# Mutations in a minibinder against a putative short-chain dehydrogenase/reductase from Microthrixaceae

Target sequence: MSADLENSTSTDGAANHVADADIQPAPGRDTAAGRLDGKVALITGAATGLGRVGAERFAAEGASVVVADVADPTSTVAAIEAAGGRAIGVYCDVTDADAVHAAVAAAEEHFGKLDVMYNNAGISMADDDGPTNTPREVWERTLQVNVIGVAECCSAGIPALQRAGGGSIVNVASFVAHLGAATPQIAYTASKGAVLSMTREIATVYARENIRANALCPGPVLTPLLAKYMADDAARQRRLVQIPMGRFGQPEEIVSGALFLASDESSFMTGQSLLIDGGITAAYTTPE

Starting binder sequence: RKFTPEEREILKKYLRDMLDNSYGGEIPPEEAVMIRNLIKALEDPDAELPEELMEEALEEARAA

All structures were modeled rather than measured, so every effect on binding is a prediction.

## Variant 1

Changing R to E at binder position 16 led to a predicted loss of binding. In the first helix, R16 had rested against target A126 and formed a salt bridge with target D127. The variant could not be placed reliably, plausibly because the mutation set one negative charge beside another.

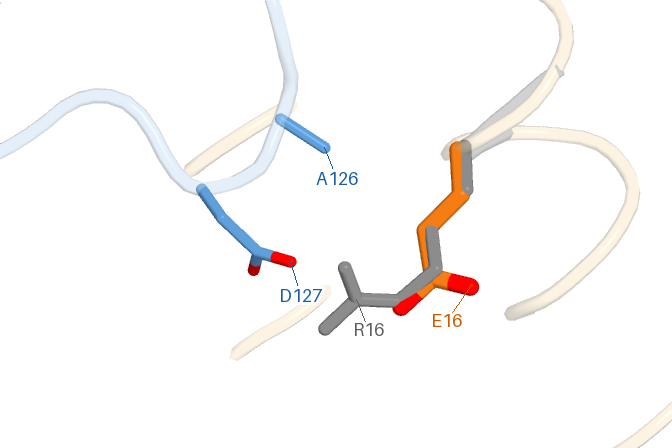
R to E at position 16, overlaid on the earlier pose near target A126 and D127, with the old side chain gray, the new one orange and target residues blue. The close-ups each come from a single predicted structure, whose polar contacts are dashed; the text counts only contacts that most of the models share.

## Variant 2

The binder with E to M at position 26 was expected to bind far less avidly than the best design so far. From the loop after the first helix, E26 had touched target G122, hydrogen-bonded to target Y188 and paired with target K192. No dependable binding mode emerged, probably because methionine could replace neither polar interaction.

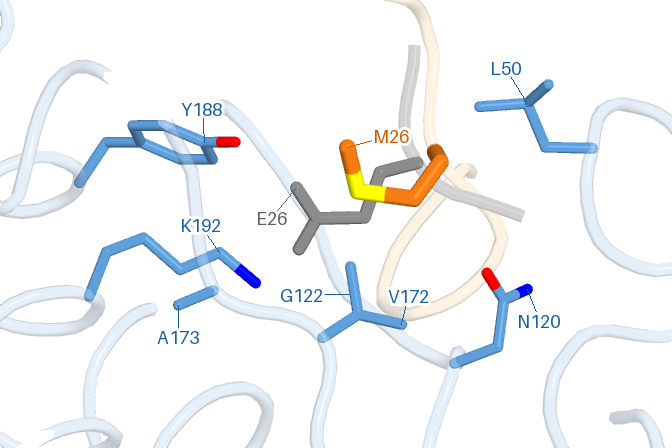
E to M at position 26, overlaid on the earlier pose near target G122, Y188 and K192.

## Variant 3

Mutating E to R at position 56, in the binder's third helix, left predicted affinity about the same. A salt bridge with target K228 gave way to neighboring positive charges, and binder P50 lost contact with target Y229. The bridge therefore seemed dispensable, and the mutation was not kept.

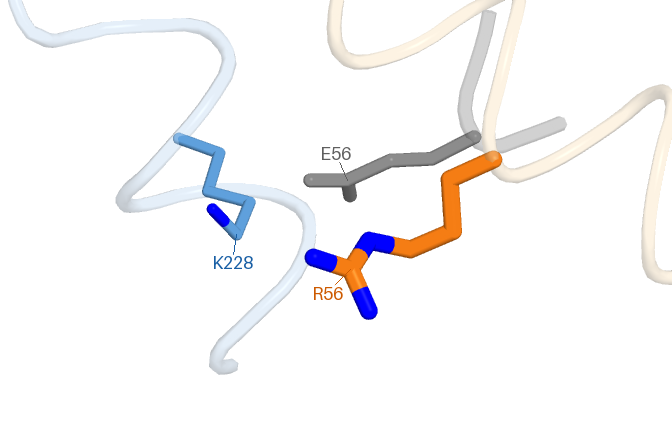
E to R at position 56, beside target K228.

## Variant 4

The variant with P to V at position 29 was judged far better in modeled binding. At the start of the second helix, P29 had contacted only target F175, whereas valine also reached target V176 and Y188. Its branched, nonpolar side chain probably filled this hydrophobic patch more fully. This became the best design so far.

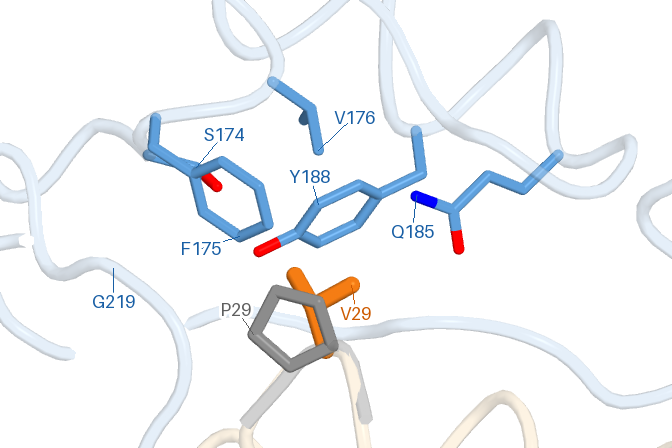
P to V at position 29, with target F175, V176 and Y188.

## Variant 5

Replacing G with F at binder position 25 brought a large predicted loss of binding. This loop glycine had grazed target G45, T48, D69 and G122. The variant's placement was uncertain, suggesting that the space among these loop residues could not hold an aromatic ring.

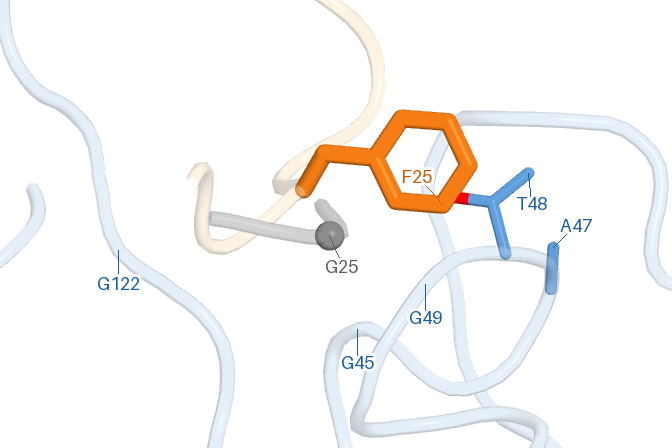
G to F at position 25, overlaid on the earlier pose near target G45, T48 and G122.

## Variant 6

With R to W at position 36, the binder was expected to bind much less avidly than the best design so far. From the second helix, R36 had hydrogen-bonded to target S124, Q185 and the M125 backbone while touching target A126. No reliable complex was obtained. A rigid ring with a single hydrogen-bond donor probably could not reproduce that network.

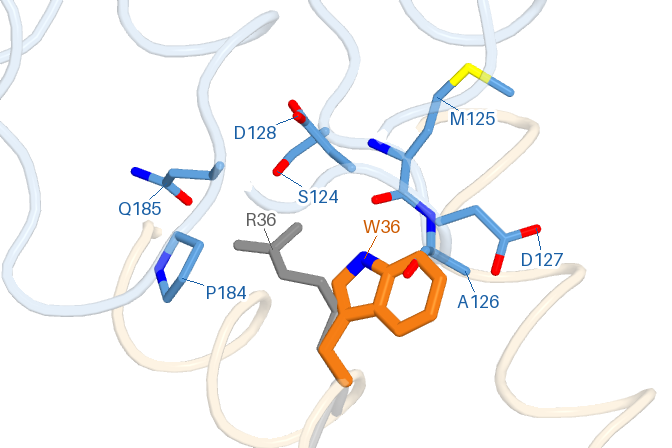
R to W at position 36, overlaid on the earlier pose near target S124, M125 and Q185.

## Variant 7

The change from R to F at binder position 16 sharply decreased predicted affinity. The variant had no well-defined position on the target. Phenylalanine might have covered target A126 but could not pair with target D127, so, like glutamate before it, it pointed to a need for positive charge.

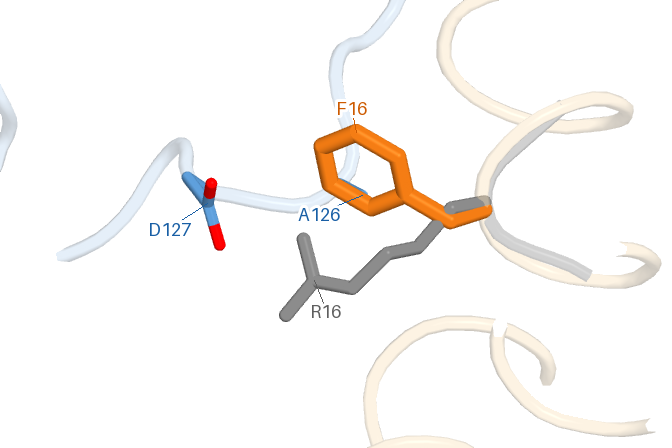
R to F at position 16, overlaid on the earlier pose near target A126 and D127.

## Variant 8

Modeled binding of the variant with P to Q at position 28 was judged roughly equivalent to that of the best design so far. This loop residue traded contact with target T223 for contact with target L50, while binder R36 stopped touching target A126. The proline ring appeared nonessential, but it was retained.

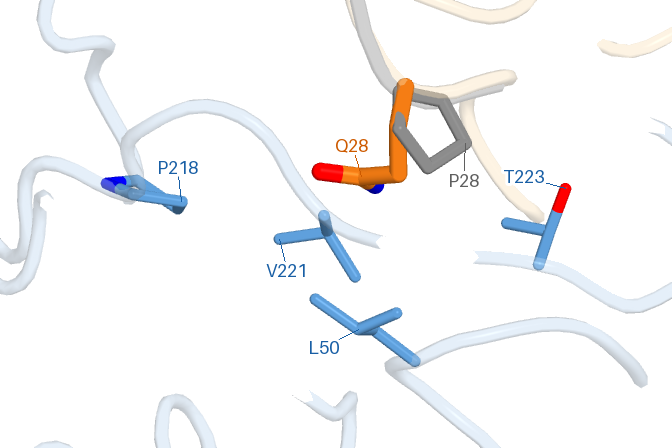
P to Q at position 28, with target L50 and T223.

## Variant 9

Substituting R with Q at binder position 36 resulted in a large predicted loss of binding, with no trustworthy model of the complex. Although polar, glutamine is shorter than arginine and has fewer hydrogen-bond donors. Together with the tryptophan result, this suggested that bridging target S124, M125 and Q185 required arginine's reach and guanidinium group.

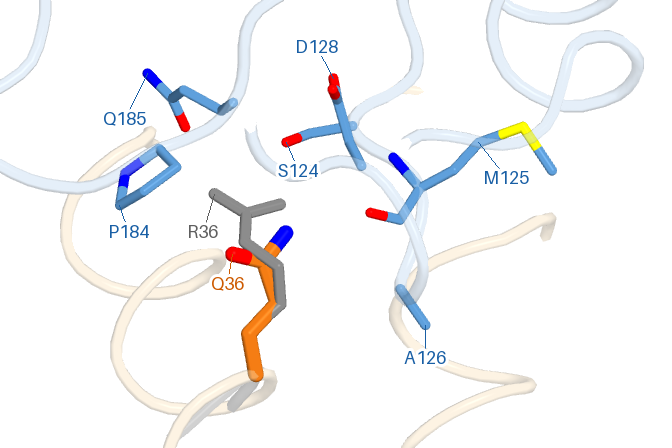
R to Q at position 36, overlaid on the earlier pose near target S124, M125 and Q185.

## Variant 10

The binder carrying D to L at position 20 was expected to bind far less avidly than the best design so far. In the first helix, D20 had lain against target M125 and hydrogen-bonded to the backbone of target A126. The variant could not be positioned reliably. Leucine, though similar in shape, would presumably have left that backbone group without a partner.

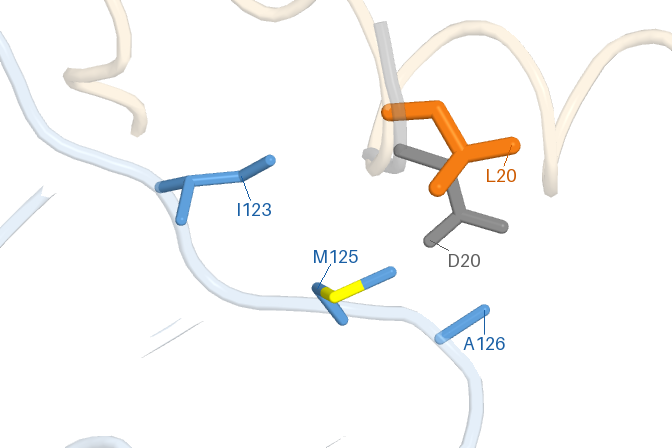
D to L at position 20, overlaid on the earlier pose near target M125 and A126.

## Variant 11

Changing E to R at binder position 26 greatly decreased predicted affinity. Arginine gave up target G122, Y188 and K192, instead hydrogen-bonding to target T48 and forming a salt bridge with target D69. Binder G24 and G25 gained backbone hydrogen bonds to target N120 and G122, respectively, but binder V29 lost target F175 and V176. The new polar contacts apparently could not compensate for the lost glutamate interactions and hydrophobic packing.

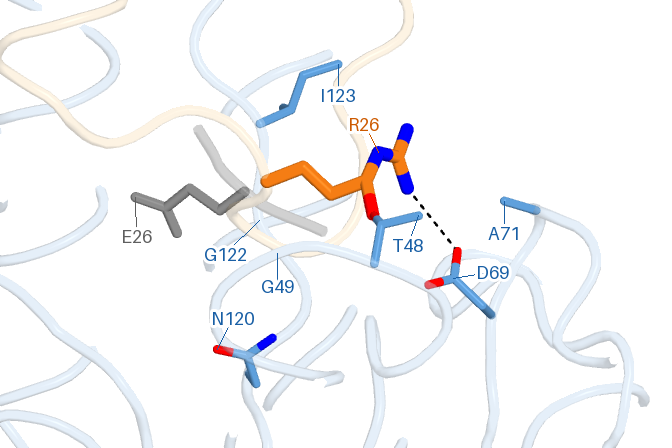
E to R at position 26, with target T48, D69, N120 and G122.

## Variant 12

The variant with G to S at position 25 was judged better in modeled binding. Where glycine had made only glancing contacts, serine sat against target G45 and hydrogen-bonded to target N120 and the T48 backbone. Binder E26 also gained a backbone hydrogen bond with target G122 and contact with target I123. A small hydroxyl side chain seemed to suit this confined, polar space. The variant, which retained V29, became the best design so far.

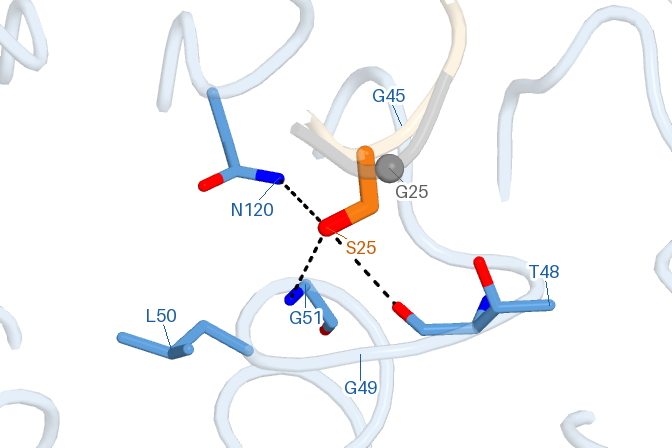
G to S at position 25, with target G45, T48 and N120.

## Variant 13

Exchanging R for K at binder position 16 produced essentially no predicted change in binding. Lysine preserved both the contact with target A126 and the salt bridge with target D127, and binder S25 gained a hydrogen bond to the target L50 backbone. Either positive side chain appeared to serve, and R16 was kept.

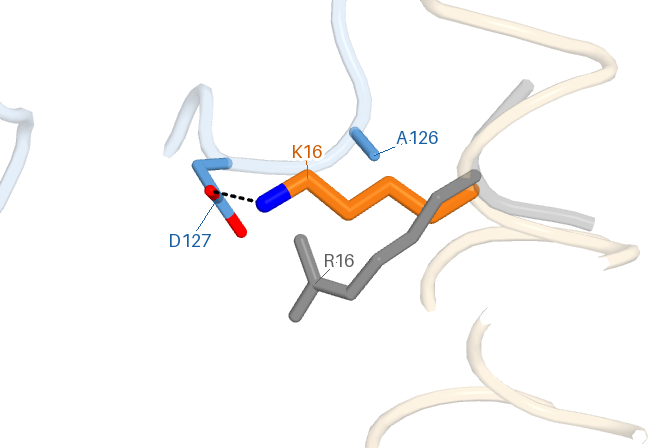
K in place of R at position 16, with target A126 and D127.

## Variant 14

The binder with K to R at position 40 was expected to bind about as avidly as the best design so far. In the second helix, K40 had formed a salt bridge with target D129, which arginine only brushed. Binder S25 gained a hydrogen bond to the target L50 backbone, while binder E26 lost its backbone bond to target G122. The salt bridge seemed to contribute little, and the mutation was not adopted.

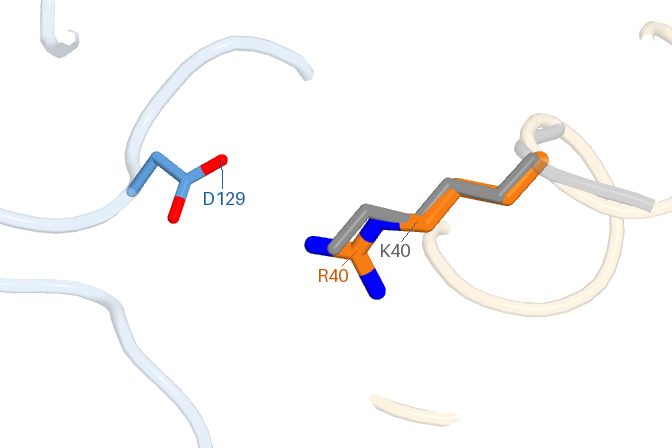
K to R at position 40, beside target D129.

## Variant 15

Mutating S to P at binder position 25 strongly decreased predicted affinity and left no convincing binding mode. Serine had contacted target G45 and hydrogen-bonded to target T48 and N120. Since glycine had been tolerated, the missing hydroxyl was probably only part of the cause; proline also lacks a backbone NH and may have distorted the loop.

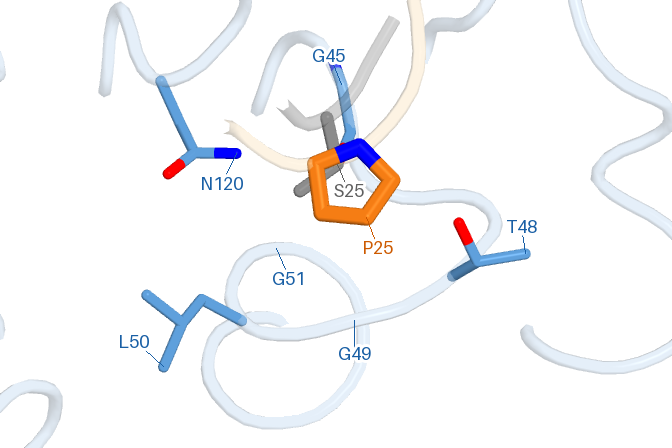
S to P at position 25, overlaid on the earlier pose near target G45, T48 and N120.

## Variant 16

Modeled binding of the variant with E to P at position 48 was judged about equivalent to that of the best design so far. Neither residue at this binder loop position made persistent contact with the target, which likely explained the indifference. The mutation was not kept.

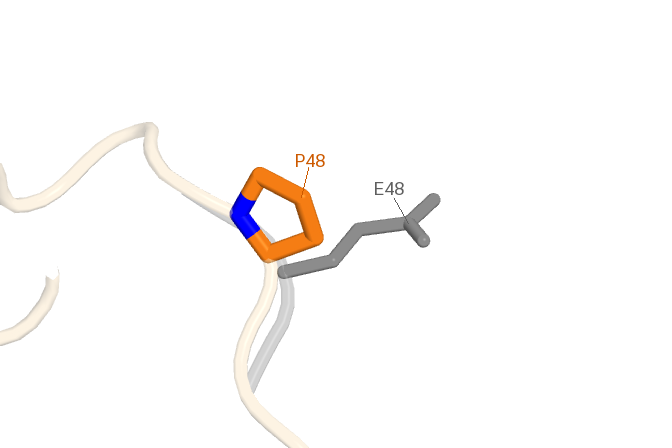
E to P at position 48, with no target residue close enough to be drawn.

## Final design and target preferences

The best design overall combined P to V at position 29 with G to S at position 25 and was predicted to bind far better than the starting binder.

Final binder sequence: RKFTPEEREILKKYLRDMLDNSYGSEIPVEEAVMIRNLIKALEDPDAELPEELMEEALEEARAA

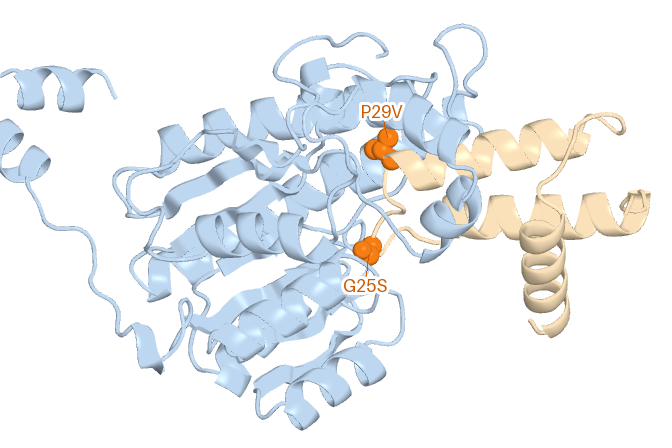
The final complex, with the target pale blue, the binder pale orange and the side chains that differ from the start shown as orange spheres.

The predictions favored a small hydrogen-bonding residue at binder position 25, facing target T48 and N120, and a branched nonpolar one at position 29, against target F175, V176 and Y188. They also favored keeping the binder's polar anchors: R or K at 16 for target D127, D20 for the target A126 backbone, E26 for target Y188 and K192, and R36 for target S124, M125 and Q185. Binder M34, L38 and L53 supplied nonpolar contacts around target Y229, but were never varied.

Binder positions 28, 40, 48 and 56 each tolerated the one substitution tried. The predictions argued against F or P at position 25, loss of positive charge at 16, loss of the carboxylate at 20 or 26, and replacement of R36, even with polar glutamine.